Antibody substitutions against a Bacillota DUF4314 domain-containing protein

The surface this antibody Fv covers on its target, a DUF4314 domain-containing protein from Bacillota, runs from the aromatic side of a helix across several strands and their neighbouring loops. It mixes hydrophobic side chains, glycines and a few acidic groups.

The target sequence is: MKLPSKEKLEYLRSFYARGRIVVLGEMKDAQAPPPGTYGEIQGVDDAGNILVRWDNGSCLSLILDVDTFFIVKHRPEDIGK

The starting design is: VH: QVQLQESGPGLVKPSETLSLTCTVSGFSIRSYFHHWVRQAPGKGLEWLGVILYTGIKYYNTPFTSRLTISVDTSKNQFSLKLSSVTAADTAVYYCARLPGSGLQHWGQGTLVTVSS VL: EIVLTQSPDFQSVTPKEKVTITCRASQSVVSALHWYQQKPDQSPKLLIKHASTLQSGIPSRFSGSGSGTDFTLTINSLEAEDAATYYCQQGFTAEFTFGQGTKLEIK

Nothing here is measured: every structure and every outcome is computed. Residues are numbered sequentially along each chain, not by an antibody convention. Each trial alters the running best, which at first is the starting design.

1. Does light-chain S28T compromise predicted binding relative to the running best? Yes, it does. In CDR-L1, Ser28 hydrogen-bonds to target Tyr11 and rests against target Phe15. Threonine keeps the hydroxyl but adds a methyl group, which may crowd those rings. The variant has no reliable pose to check this against, and serine stays.

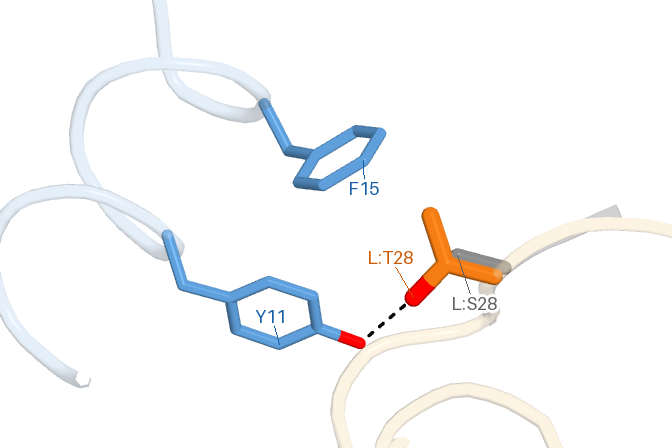
Light-chain S28T beside target Tyr11 and Phe15, with the old side chain gray, the new one orange and the target's residues blue. Only one of the repeated predictions is pictured each time, with dashes for its possible hydrogen bonds; only those that persist from model to model count as bonds in the text.

2. If light-chain V30I were the only difference from the running best, would binding remain the same? No, it is predicted to decrease. Val30 of CDR-L1 nestles among target Tyr11, Phe15 and Tyr16, whereas the isoleucine variant cannot be placed with confidence. This aromatic cluster may lack room for another carbon, and valine is kept.

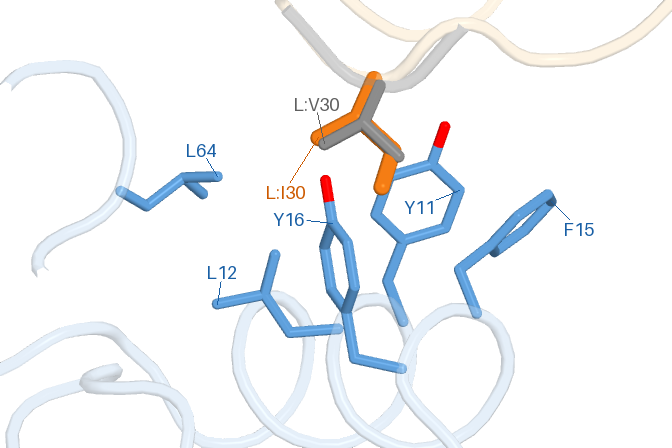
Light-chain V30I, laid onto the earlier design's pose, among target Tyr11, Leu12, Phe15, Tyr16 and Leu64.

3. What does heavy-chain Y32L do to predicted affinity for the target? It leaves it about the same. Either residue at this CDR-H1 position lies against target Glu26, suggesting that the contact needs neither ring nor hydroxyl. Heavy-chain Leu98 also picks up target Phe70, without evident benefit, so tyrosine remains.

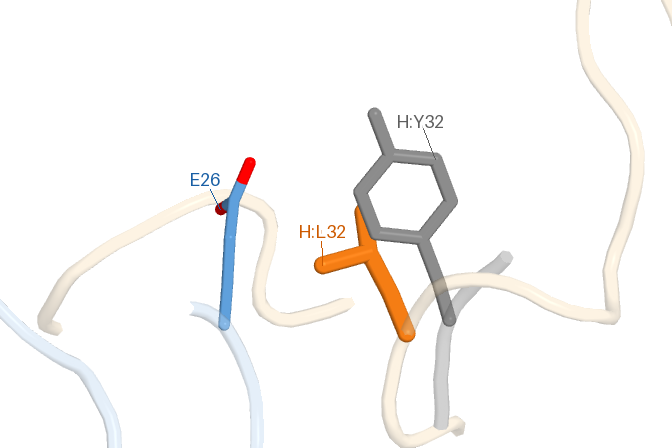
Heavy-chain Y32L next to target Glu26.

4. Does heavy-chain F33W compromise modelled binding? No, it is an improvement. Phe33 of CDR-H1 covers target Gly25 and Phe70, while tryptophan spreads over target Val23, Gly25 and Gly36 and hydrogen-bonds to the backbone of target Leu24. The glycines probably leave space for the broader ring, whose NH supplies a donor that phenylalanine lacks. The substitution is carried forward.

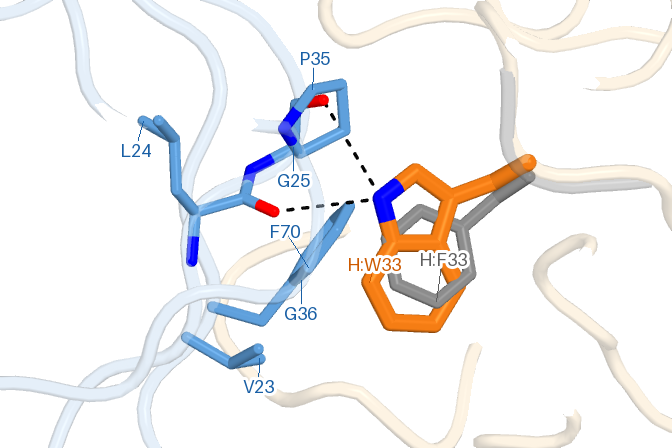
Heavy-chain F33W with target Val23, Leu24, Gly25, Pro35, Gly36 and Phe70.

5. With heavy-chain L98N as the only change, would binding hold steady? No, it is expected to fall. Leu98 of CDR-H3 has no consistent target contact in the running best, and asparagine only grazes target Phe70. Heavy-chain Trp33, however, loses its hydrogen bond to target Leu24. The hydrophobic leucine may help position that ring, and it stays.

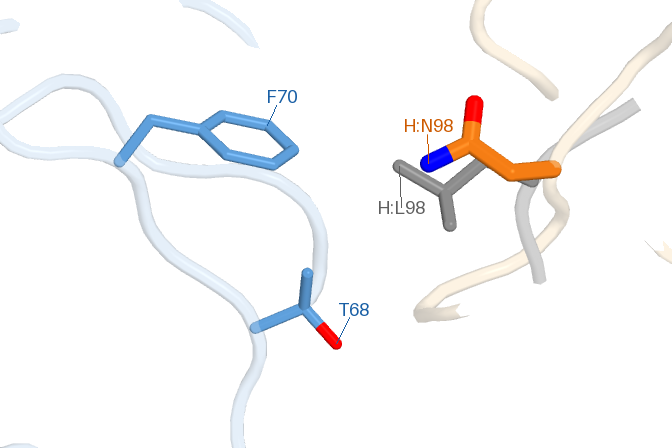
Heavy-chain L98N near target Thr68 and Phe70.

6. A basic question: what does heavy-chain W33D do to predicted affinity? It reduces it sharply. Tryptophan in CDR-H1 covers target Val23, Gly25 and Gly36 and bonds to the target's Leu24 backbone; with aspartate, no dependable pose emerges. A short, charged group presumably can neither cover this largely nonpolar patch nor donate the hydrogen bond. Tryptophan is retained.

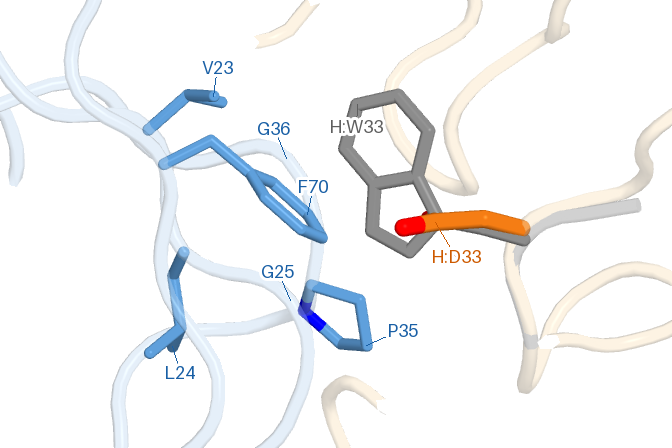
Heavy-chain W33D, laid onto the earlier design's pose, with target Val23, Leu24, Gly25, Pro35, Gly36 and Phe70.

7. Does heavy-chain S31A weaken computed binding? No, it roughly matches the running best. Serine and alanine at this CDR-H1 position both just brush target Pro35, so the hydroxyl seems to contribute little. The substitution is not taken up.

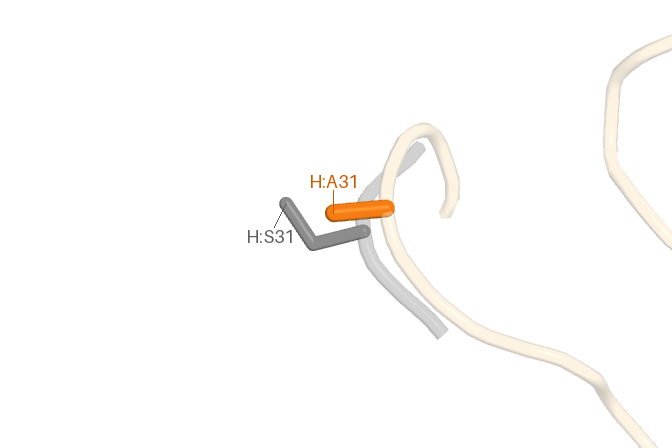
Heavy-chain S31A, with no target residue near enough to be drawn.

8. If only heavy-chain G100H were introduced, would binding stay the same? No, it is predicted to drop steeply. Gly100 of CDR-H3 hydrogen-bonds through its backbone to target Thr68, and the histidine variant has no trustworthy pose. Such a close approach may leave no space for a ring, or may need a backbone shape that glycine adopts most easily. Glycine stays.

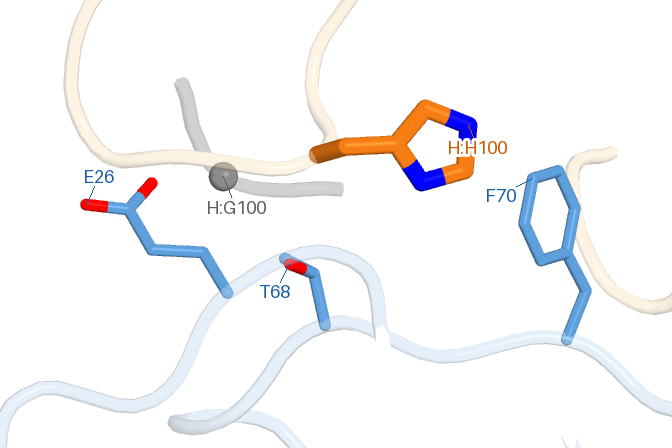
Heavy-chain G100H with target Glu26, Thr68 and Phe70.

9. What does light-chain F92V do to modelled affinity? It raises it greatly. Phe92 of CDR-L3 leans on target Tyr16 and Ile71, whereas valine meets target Phe15; both make a backbone-to-backbone hydrogen bond with target Ile71. A compact, branched side chain may fit better between helix and strand while favoring the extended backbone that this pairing uses. Valine joins the running best.

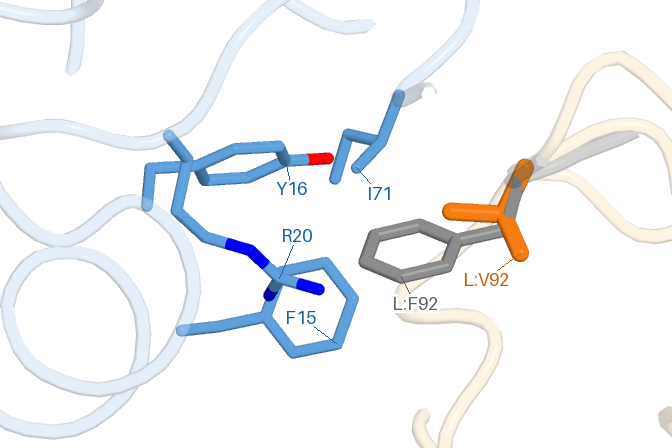
Light-chain F92V among target Phe15, Tyr16, Arg20 and Ile71.

10. Does heavy-chain W33L compromise predicted binding? Yes, it weakens it. Leucine in CDR-H1 touches target Gly25, Pro35 and Phe70, but gives up tryptophan's contact with target Val23 and its bond to target Leu24. Heavy-chain Leu52 shifts from target Pro35 to target Val23, Gly36 and Tyr38, while heavy-chain Ile56 loses target Gly36 and light-chain Ser28 loses target Phe15. This repacking apparently cannot replace the large ring and its donor, so tryptophan is kept.

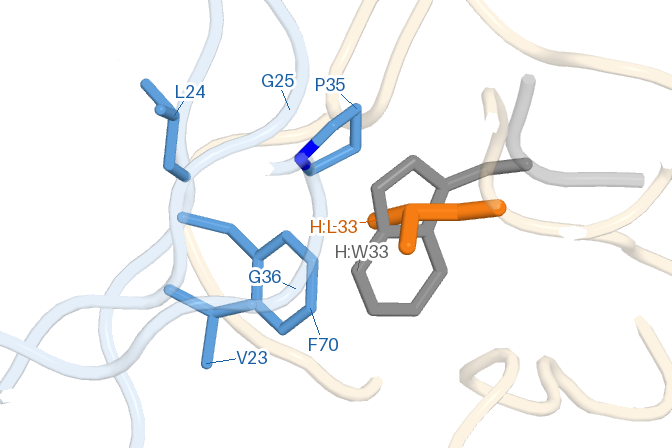
Heavy-chain W33L with target Val23, Leu24, Gly25, Pro35, Gly36 and Phe70.

11. Would binding be unchanged by light-chain T93A alone? No, it is computed to decrease. Thr93 of CDR-L3 only skims target Phe70 and Ile71, while alanine settles against that isoleucine. Heavy-chain Tyr58 gains target Phe70, and heavy-chain Ile56 loses target Gly36. These mixed changes do not explain the decline. Threonine remains.

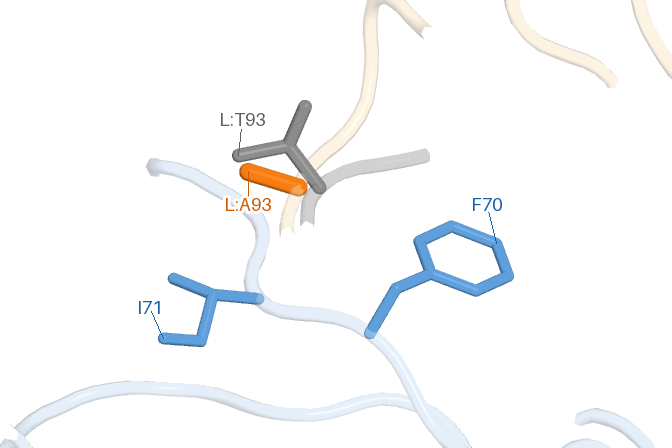
Light-chain T93A beside target Phe70 and Ile71.

12. What happens to predicted affinity with heavy-chain I56L? It stays about level. Ile56 of CDR-H2 lies over target Gly36, and leucine reaches target Tyr38 instead. One nonpolar contact seems to stand in for another, and the running best keeps isoleucine.

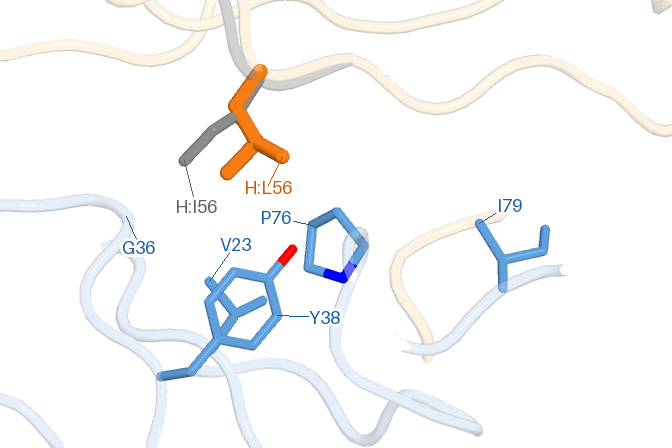
Heavy-chain I56L with target Val23, Gly36, Tyr38, Pro76 and Ile79.

13. Does light-chain S31F impair modelled binding? Yes, severely. Ser31 of CDR-L1 hydrogen-bonds to target Asp65. Phenylalanine cannot do so and lies against target Lys8 instead, while heavy-chain Trp33 loses its bond to target Leu24. Besides depriving an acidic group of its partner, the bulky ring may therefore shift the whole antibody. Serine is retained.

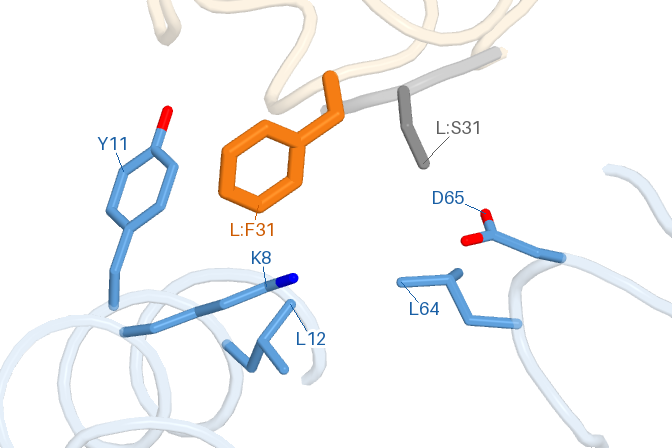
Light-chain S31F with target Lys8, Tyr11, Leu12, Leu64 and Asp65.

14. If heavy-chain S101G were the sole difference, would binding remain the same? No, it is predicted to increase. This CDR-H3 position keeps its backbone hydrogen bond to target Thr68, and heavy-chain Leu98 now also rests on that threonine. Removing the side chain may let the loop settle more comfortably against the strand. Glycine is carried forward.

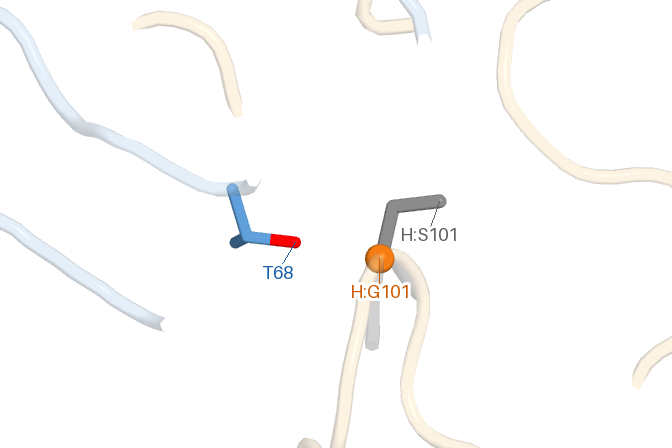
Heavy-chain S101G next to target Thr68.

15. What does heavy-chain S31G do to computed affinity? It leaves it essentially alone. Like serine, glycine in CDR-H1 makes only glancing contact with target Pro35. Heavy-chain Leu98 loses its contact with target Thr68 at no clear cost, which suggests that this contact matters little by itself. Serine stays.

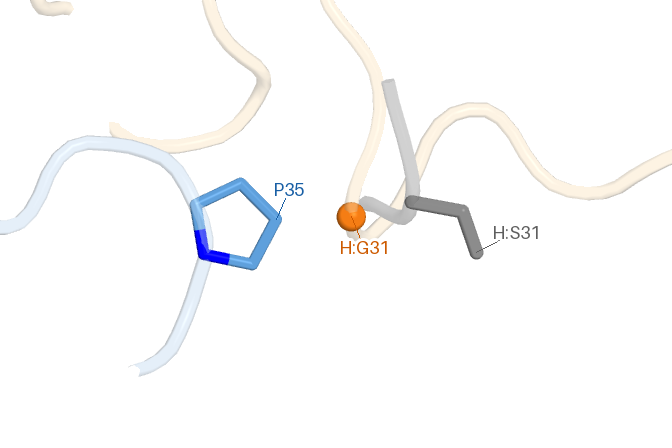
Heavy-chain S31G near target Pro35.

16. Does heavy-chain W33T compromise predicted binding relative to the running best? Yes, by a wide margin. Tryptophan in CDR-H1 covers target Val23 and Gly25 and bonds to the target's Leu24 backbone, whereas threonine scarcely reaches target Gly25 and Phe70. Threonine has a donor but is probably too short to deliver it or to fill the space. Tryptophan is kept.

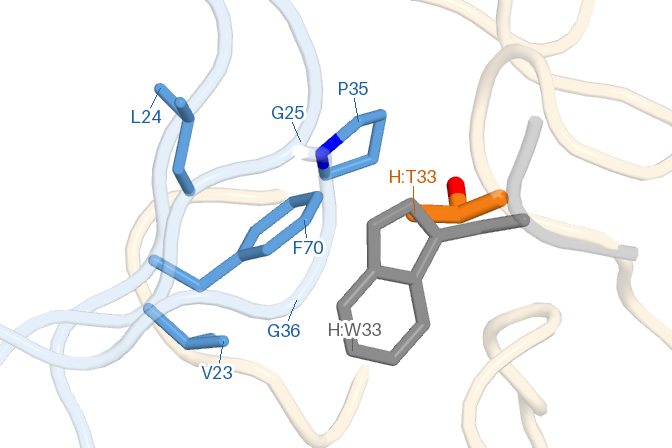
Heavy-chain W33T with target Val23, Leu24, Gly25, Pro35, Gly36 and Phe70.

The best design overall combines heavy-chain F33W/S101G with light-chain F92V. It is predicted to bind far better than the starting design, and its interface is modelled with confidence.

Its sequence is: VH: QVQLQESGPGLVKPSETLSLTCTVSGFSIRSYWHHWVRQAPGKGLEWLGVILYTGIKYYNTPFTSRLTISVDTSKNQFSLKLSSVTAADTAVYYCARLPGGGLQHWGQGTLVTVSS VL: EIVLTQSPDFQSVTPKEKVTITCRASQSVVSALHWYQQKPDQSPKLLIKHASTLQSGIPSRFSGSGSGTDFTLTINSLEAEDAATYYCQQGVTAEFTFGQGTKLEIK

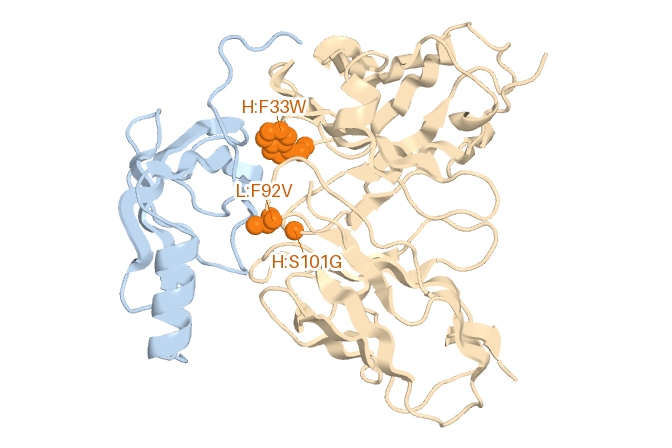
The whole final complex, with the target pale blue, the binder pale orange and the side chains that differ from the start as orange spheres.

So what does this target want from a binder? On the heavy chain, the predictions favor tryptophan at position 33, covering target Val23 and Gly25 and bonding to the backbone of target Leu24. They favor glycine at heavy-chain positions 100 and 101, whose backbones bond to target Glu26 and Thr68 respectively in the final model, with hydrophobic leucine nearby at 98. Heavy-chain positions 31, 32 and 56 tolerate the substitutions tried.

On the light chain, the predictions favor compact side chains: valine at 30 and 92 against the target's aromatic cluster, and serine at 28 and 31 to bond with target Tyr11 and Asp65. They disfavor added bulk at those three CDR-L1 positions or at heavy-chain 100, a smaller or charged residue at heavy-chain 33, asparagine at heavy-chain 98 and, for reasons the contacts leave unclear, alanine in place of light-chain Thr93.